The surface this nanobody covers is mostly helical, a band of hydrophobic side chains mixed with lysines, glutamines and glutamates, bordered by loops and the N-terminus. It belongs to a DUF3883 domain-containing protein from Staphylococcus haemolyticus.

Target sequence: MSQIDKPKASTYAKKYKTSTKKQTDDDIEKAHKENKITGQIGEKLAYQYFMNLIEKNISDKNLQEQFINTIDTSMGELHGYGYDMTAFDPQNLDSPVEKYIEIKATKSKKEDEPFYLSLNEIYAMYENPQKYLIFRIIRLNSKTPKFYIIDPYENHDEFESVEDLIEKVFNAECIQFKIFNVKP

Starting nanobody (VHH) sequence: QVQLQESGGGSVQPGGSLTLSCAASGYDFDDSLTGWFRQAPGKENEGVAAILTRLGDTTYADSVKGRFTISRDNAKDTVYLRMNSLKPEDTAIYYCASFGLDPGSGELDQYWGQGTQVTVSS

Predicted complex (target, then binder):
């Protein structure tokens, strides 16, 4: 599985304007429907990737096993965390940094296939500066699967709000509202 | 050279059972994600089951959960899919697939078998 650069442009973004375009029932269903098995395979593949990264970067077998054993995949089955996995970055052993990793897997052959983030994922990203990564896998059921990594803080030290993060990092549209009450 | 060899396909009546085998060679099978995908006529390829061979951790498609069991034997570099209570909608070509380190490149790569036909009909 080869790493690619994250898409610089989207064939979908110009098709949808923010909040003003009416969406079909199919669009809404697809936006919230995940292929459960594709997502689960993607999570296991991400585990394999980080285990291999630890093996390549740590030659001491005892230390290597300690870092591998800290990989935690239990969050992917629980709501409310906003990420699927944690792993330590082995590239800086003097100051190892735990990363919180959200995995977004798709069978799509389009490198710019959109993905969805929940509010919990966006808050986890905002609340954990320099620690949150998105691991995007595409073409998962093909002979040529690819991935790219999004670091929301790659070019930013901090954000003023969740809204500021979304605006600066992503080309995104909101497709659903939660209504708490009607204003008086 | 990486090879995945499937066996155990065939024809059965509804309610029958089959066990598929996938023998792997040419890479580090013991540190892989290995599993089964299937393609029914006119349909897209879909994941069926997968296992992390190091940990033994498994996943299943909802449509097969409780009926199919994936397992591995790391001493034989083999993954099994035991399929019980087979239904006509399980009819497909079943492919073994593995994500593992290519010993030549050291990169995580994906390998596919040739496929084995499973037919469930009265």
């Amino acid at each position: 599985m080869s790493q690619i650069d994250k898409p610089k442009a989207s064939t979908y973004a110009k098709k949808y304007k923010t909040s003003t375009k009416k969406q079909t029932d199919d669009d809404i269903e697809k936006a919230h429907k995940e292929n459960k098995i594709t997502g689960q395979i993607g999570e296991k593949l991400a585990y394999q990737y980080f285990m291999n990264l630890i093996e390549k970067n740590i030659s001491d077998k005892n230390l290597q096993e300690q870092f591998i054993n800290t990989i935690d995949t239990s969050m992917g089955e629980l709501h409310g965390y906003g990420y699927d996995m944690t792993a330590f970055d082995p590239q800086n052993l003097d100051s190892p940094v735990e990363k919180y990793i959200e995995i977004k897997a798709t069978k799509s052959k389009k490198e710019d296939e959109p993905f969805y983030l929940s509010l919990n994922e966006i808050y986890a990203m905002y609340e954990n500066p320099q620690k949150y990564l998105i691991f995007r896998i595409i073409r998962l059921n093909s002979k040529t699967p690819k991935f790219y990594i999004i670091d929301p803080y790659e070019n930013h030290d901090e954000f003023e709000s969740v809204e500021d993060l979304i605006e600066k990092v992503f080309n995104a549209e909101c497709i659903q509202f939660k209504i708490f009450n009607v204003k008086p | 050279q990486v090879q995945l060899q499937e066996s155990g396909g065939g024809s059965v009546q509804p309610g029958g059972s089959l066990t598929l085998s996938c023998a792997a060679s040419g890479y580090d099978f013991d540190d892989s994600l290995t599993g089964w995908f299937r393609q029914a006529p006119g349909k897209e390829n879909e994941g069926v089951a997968a296992i992390l061979t190091r940990l033994g951790d498994t996943t299943y498609a909802d449509s097969v959960k409780g009926r199919f069991t994936i397992s591995r034997d790391n001493a034989k570099d083999t993954v099994y899919l035991r399929m019980n209570s087979l239904k006509p909608e399980d009819t497909a070509i079943y492919y073994c697939a593995s994500f593992g380190l290519d010993p030549g490149s050291g990169e995580l790569d994906q390998y596919w078998g040739q496929g084995t036909q499973v037919t469930v009909s009265s």

Residues are numbered sequentially along each chain, not by an antibody scheme. All structures and binding changes here come from computational prediction rather than laboratory measurement. Each step makes one substitution in the working design, the best so far, and is compared with it.

## Step 1: Asp57Phe

Asp57, in the binder's CDR2, forms a salt bridge with target Lys44. Asp57Phe replaces its carboxylate with an aromatic ring.

Predicted affinity is much lower, and the working design stays as it is. The model cannot place the variant reliably, so there are no new contacts to read. Phenylalanine cannot balance the lysine's charge, and its bulk may add to the cost.

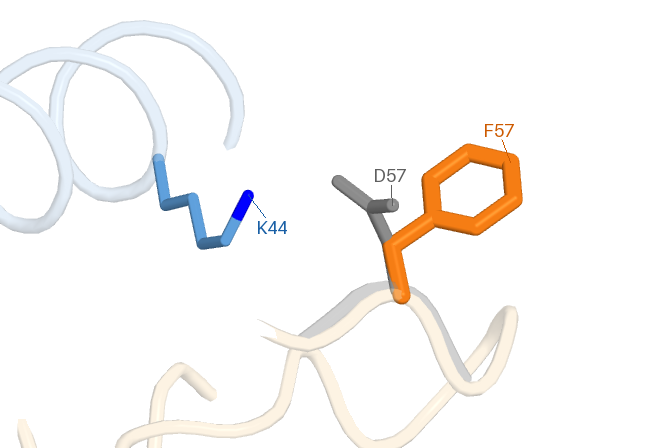
Asp57Phe laid onto the earlier design's pose beside target Lys44, with the old side chain gray, the new one orange and target residues blue. These views use one predicted model apiece and draw its polar contacts as dashes; the text goes by what most predictions agree on, which may be fewer bonds.

## Step 2: Leu33Tyr

In CDR1, the binder's Leu33 rests against target Lys44 and Leu45. Leu33Tyr puts a longer, rigid side chain there, tipped with a hydroxyl.

Predicted affinity decreases sharply, so leucine stays. No dependable binding arrangement emerges for the variant. A plausible explanation is that leucine already fills the space against the helix, leaving too little for a phenol ring.

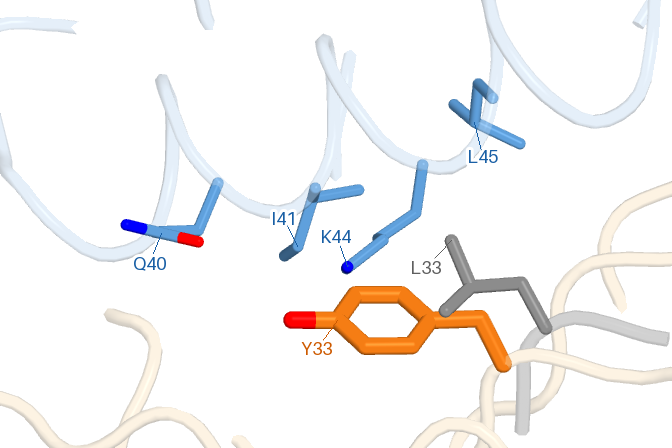
Leu33Tyr with target Gln40, Ile41, Lys44 and Leu45.

## Step 3: Phe99Trp

The binder's Phe99, in CDR3, contacts target Leu45. Phe99Trp enlarges the aromatic side chain from one ring to two.

Predicted affinity increases, and Trp99 enters the working design. The tryptophan keeps the contact with target Leu45, while binder Gln110 gains a hydrogen bond to the backbone of target Ser142. The broader indole probably covers this hydrophobic patch more fully, although the new hydrogen bond may also contribute.

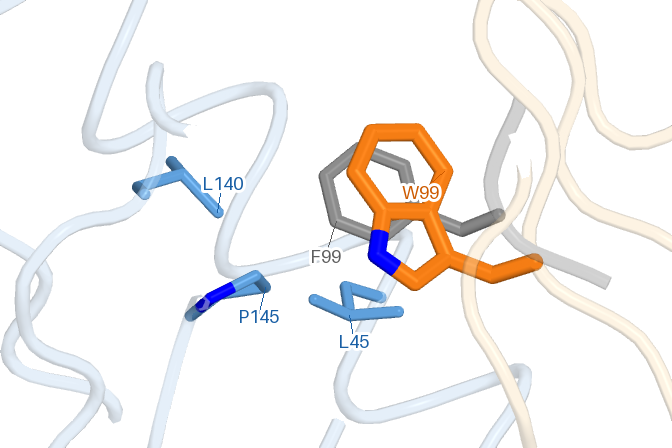
Phe99Trp with target Leu45, Leu140 and Pro145.

## Step 4: Leu101Ser

Further along CDR3, binder Leu101 lies against target Asn52. Leu101Ser exchanges a hydrophobic side chain for a small polar one.

Predicted affinity is essentially unchanged, and the working design keeps leucine. Serine still touches target Asn52 and makes hydrogen bonds to both it and target Glu55. Elsewhere, binder Leu108 settles against target Met1, and binder Gln110 bonds to the backbone of target Lys143. Extra hydrogen bonds need not help: polar groups give up bonds to water to form them, and here any gain may just offset the loss of leucine's surface.

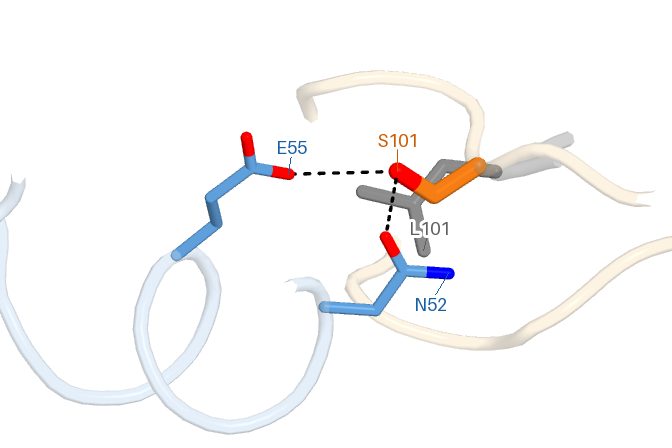
Leu101Ser with target Asn52 and Glu55.

## Step 5: Leu108Gly

The binder's Leu108, also in CDR3, makes a backbone-to-backbone hydrogen bond with target Met1 and leans its side chain on target Tyr49. Leu108Gly removes that side chain.

The result is a large decrease in predicted affinity, and the substitution is dropped. Glycine only grazes target Met1, and both earlier contacts are gone. Since glycine can still make backbone hydrogen bonds, the leucine side chain probably helps hold the loop where this one can form.

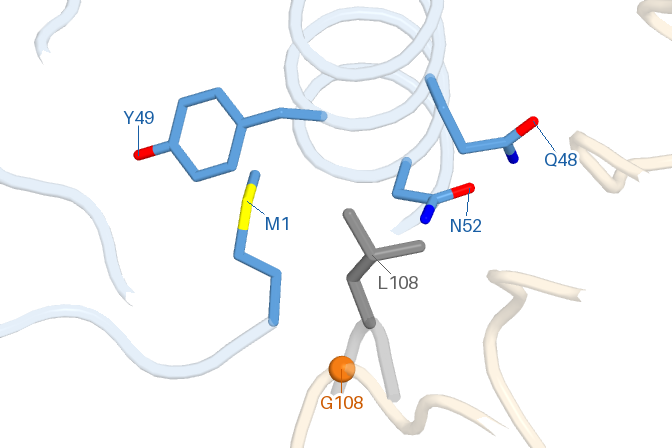
Leu108Gly with target Met1, Gln48, Tyr49 and Asn52.

## Step 6: Leu108Pro

Leu108Pro alters the same binder residue, with its backbone bond to target Met1 and its contact with target Tyr49. Proline's side chain closes a ring onto the backbone nitrogen.

Predicted affinity is far lower, and Leu108 remains. The prediction does not settle on a trustworthy complex. Proline lacks an amide hydrogen, restricts the backbone and cannot reach as far as leucine. Together with glycine, it suggests that both the side chain and the loop geometry matter here.

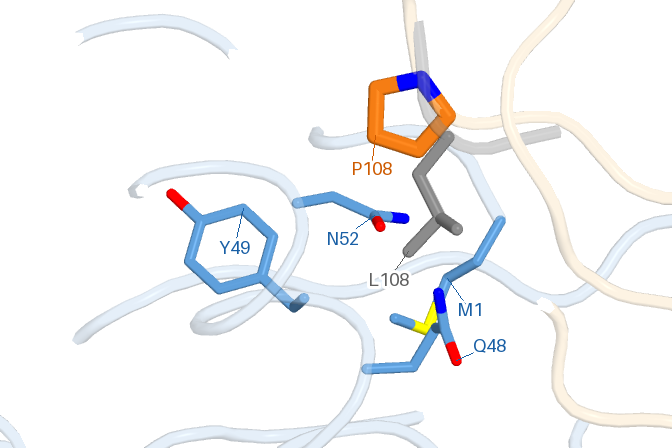
Leu108Pro with target Met1, Gln48, Tyr49 and Asn52.

## Step 7: Ser32Leu

Ser32, in the binder's CDR1, only brushes target Gln48. Ser32Leu introduces a larger, branched hydrophobic side chain.

Predicted affinity decreases steeply, so serine is retained. The variant's position on the target is too uncertain to interpret. Light contact does not imply spare room, and leucine may crowd the interface or distort CDR1.

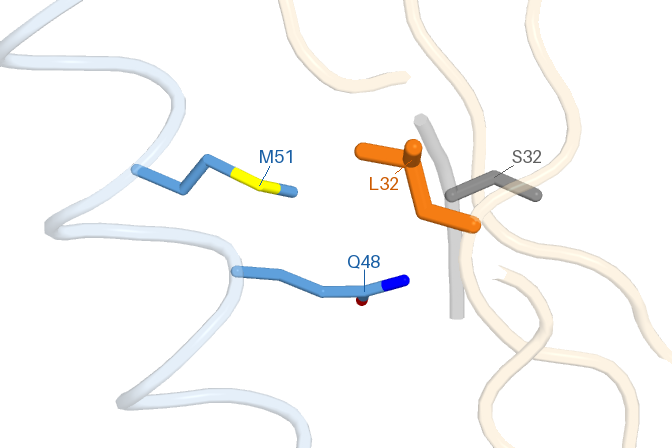
Ser32Leu with target Gln48 and Met51.

## Step 8: Leu52Gln

In CDR2, binder Leu52 sits against target Lys44 and Tyr47. Leu52Gln substitutes a polar side chain of similar size.

Predicted affinity is lower, and the working design is unchanged. Glutamine stays against target Tyr47 and adds a hydrogen bond to target Gln48, but loses the contact with target Lys44. Lysine's hydrocarbon stem and tyrosine's ring offer a nonpolar surface, which leucine probably matches better than an amide does.

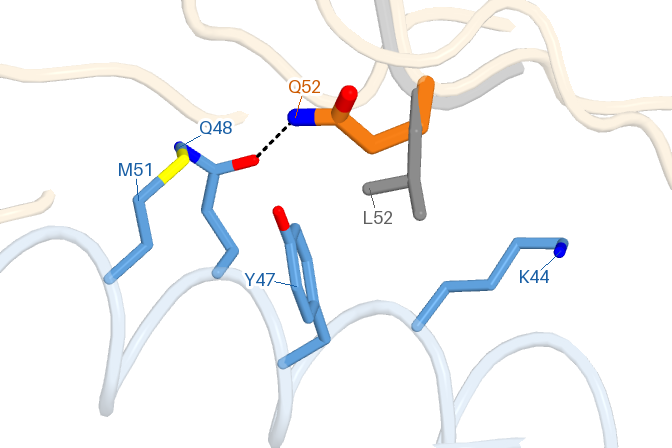
Leu52Gln with target Lys44, Tyr47, Gln48 and Met51.

## Step 9: Asp57Thr

Asp57Thr returns to the binder's salt bridge with target Lys44, this time with a small, neutral, polar residue.

Predicted affinity decreases, and aspartate stays. Threonine makes only marginal contact with the lysine. Both neutral replacements lose ground, which points to the negative charge as the useful feature. The milder loss with threonine suggests that phenylalanine pays a further price for its size or hydrophobicity.

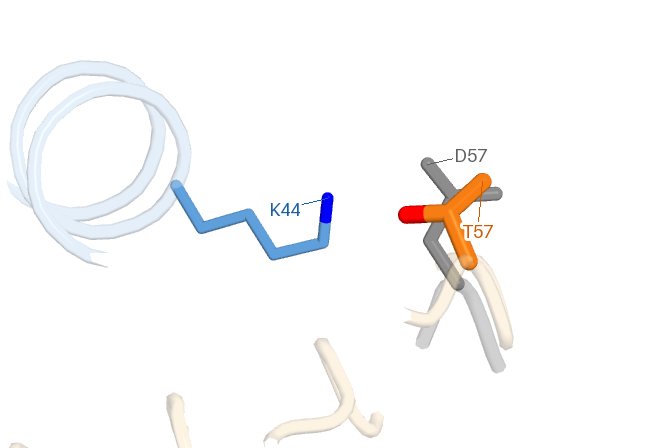
Asp57Thr with target Lys44.

## Step 10: Leu52Arg

Leu52Arg places a long, positively charged side chain where the binder's leucine meets target Lys44 and Tyr47.

Predicted affinity is much lower, so Leu52 is kept. The model finds no convincing way to dock this variant. Like glutamine, arginine brings polar atoms to a site that seems to prefer hydrocarbon. Its length and likely repulsion from target Lys44 could explain the greater loss.

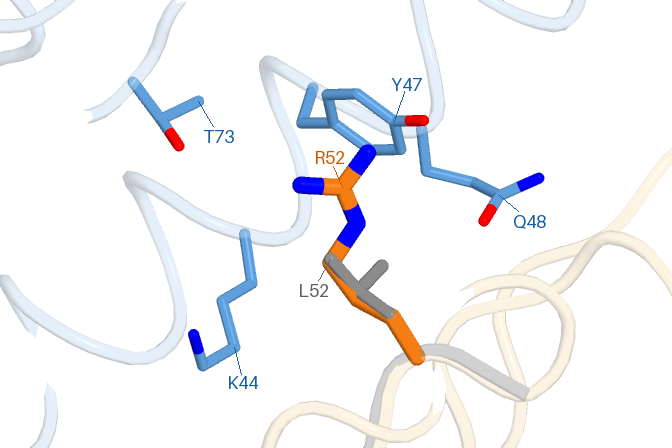
Leu52Arg laid onto the earlier design's pose, with target Lys44, Tyr47, Gln48 and Thr73.

## Step 11: Gln110Ala

The binder's Gln110, in CDR3, hydrogen-bonds to the backbone of target Ser142 and touches target Lys143 and Pro145. Gln110Ala trims it to a methyl group.

Predicted affinity is higher, and Ala110 joins Trp99 in the working design. Alanine gives up the hydrogen bond but still contacts target Lys143 and Pro145. New hydrogen bonds link binder Asp31 to target Gln48, the backbone of binder Asn45 to target Lys107, and binder Asp109 to the backbone of target Met1. Meanwhile, binder Asp31 loses contact with target Met51, and binder Leu33 loses a backbone hydrogen bond to target Gln48. These scattered changes suggest that the smaller residue lets the nanobody seat itself a little differently.

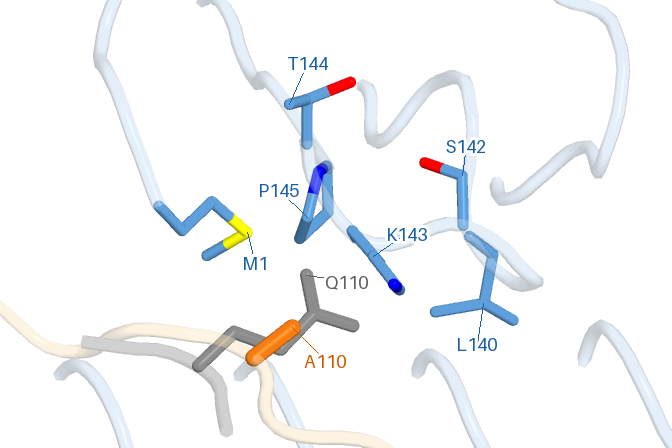
Gln110Ala with target Met1, Leu140, Ser142, Lys143, Thr144 and Pro145.

## Step 12: Gly104Asp

Gly104, in the binder's CDR3, has no consistent contact with the target. Gly104Asp adds a short acidic side chain.

Predicted affinity stays about level, and glycine remains in the working design. Aspartate finds no regular partner on the target either. It probably faces solvent, where a charge is easily accommodated but adds little.

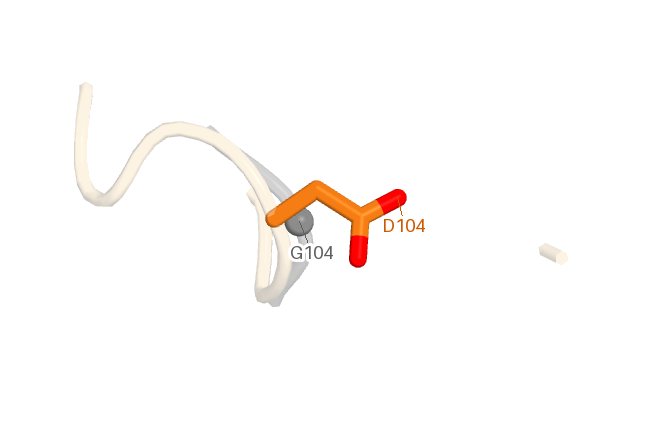
Gly104Asp, with no target residue close enough to be drawn.

## Step 13: Gly100Tyr

The binder's Gly100, next to Trp99, also makes no lasting target contact. Gly100Tyr adds a large aromatic side chain.

Predicted affinity decreases, and the substitution is set aside. Tyrosine itself does not steadily engage the target, but other contacts shift. Binder Leu52, Asp57 and Trp99 gain packing against target Gln48, Lys44 and Leu140, respectively. The hydrogen bonds from binder Asp31 to target Gln48 and from binder Asn45 to target Lys107 disappear, as does the salt bridge from binder Arg54 to target Glu65. The effect seems indirect, perhaps because CDR3 relies on glycine's small size or flexibility here.

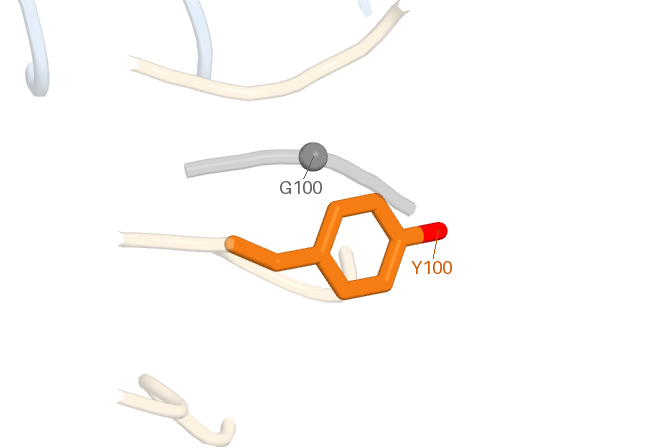
Gly100Tyr, with no target residue near enough to appear.

## Step 14: Trp99Phe

In the working design, binder Trp99 now contacts both Ile41 and Leu45 of the target. Trp99Phe restores the original residue while keeping Ala110.

Predicted affinity is lower, so tryptophan stays. Phenylalanine touches target Leu45 and Pro145 but no longer Ile41. Binder Leu101 trades packing on target Asn52 for a backbone hydrogen bond to it and a contact with target Tyr49, and binder Asn45 gains packing on target Asn141. Binder Asp31 loses its hydrogen bond to target Gln48, and binder Arg54 its salt bridge to target Glu65. Tryptophan is thus favored with either glutamine or alanine at binder position 110, consistent with better coverage by the larger ring.

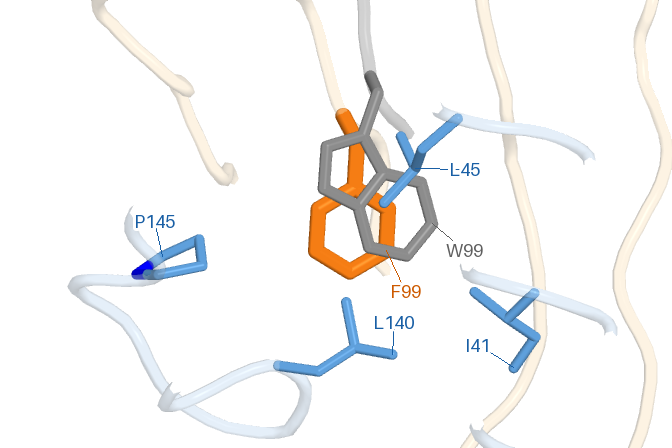
Trp99Phe with target Ile41, Leu45, Leu140 and Pro145.

## Step 15: Ser32Met

Ser32Met replaces the binder's serine, lightly touching target Gln48, with a long, flexible, unbranched side chain.

Predicted affinity decreases greatly, and Ser32 is kept. Methionine makes no more contact with target Gln48 than serine does. Hydrogen bonds from binder Asp31 to target Gln48 and from binder Asp109 to the backbone of target Met1 are lost. As leucine is also costly, this position probably needs a small or polar residue to keep CDR1 in shape.

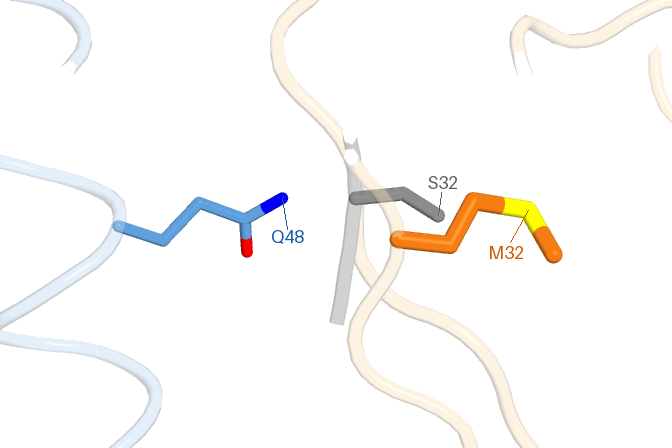
Ser32Met with target Gln48.

## What this target wants from a binder

The best design overall is Phe99Trp/Gln110Ala. Its predicted affinity is much higher than that of the starting nanobody, and its interface is modelled with confidence.

Final sequence: QVQLQESGGGSVQPGGSLTLSCAASGYDFDDSLTGWFRQAPGKENEGVAAILTRLGDTTYADSVKGRFTISRDNAKDTVYLRMNSLKPEDTAIYYCASWGLDPGSGELDAYWGQGTQVTVSS

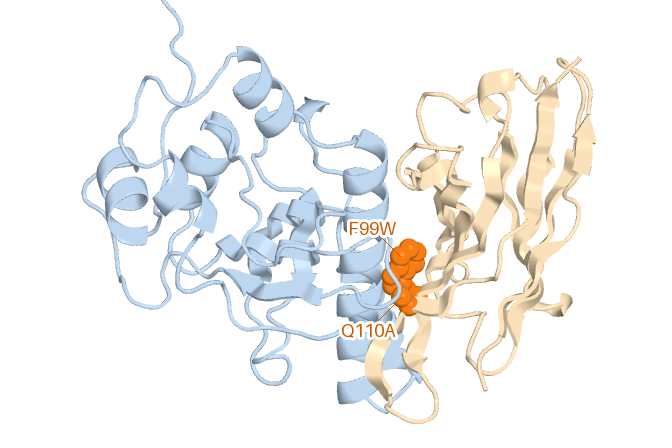
The final complex, with the target pale blue, the binder pale orange and the side chains that differ from the start shown as orange spheres.

The predictions favor well-fitted hydrophobic side chains along the target's helical face: binder Trp99 over target Ile41 and Leu45, Leu33 against target Lys44 and Leu45, and Leu52 against target Lys44 and Tyr47. Binder Leu108 is favored beside target Tyr49, with its backbone bonded to target Met1. Target Lys44 also calls for an acidic partner, supplied by binder Asp57.

Small residues are preferred at binder positions 32, 100 and 110, while positions 101 and 104 tolerate the polar replacements tried. Salt bridges from binder Glu44, Arg54 and Asp62, and packing by framework residues Phe37 and Trp112, complete much of the modelled interface, but their importance is untested.

The predictions argue against bulkier side chains at binder positions 32, 33 and 100, polar or positive ones at 52, neutral ones at 57, and glycine or proline at 108. Across this surface, they favor a good fit over simply adding hydrogen bonds.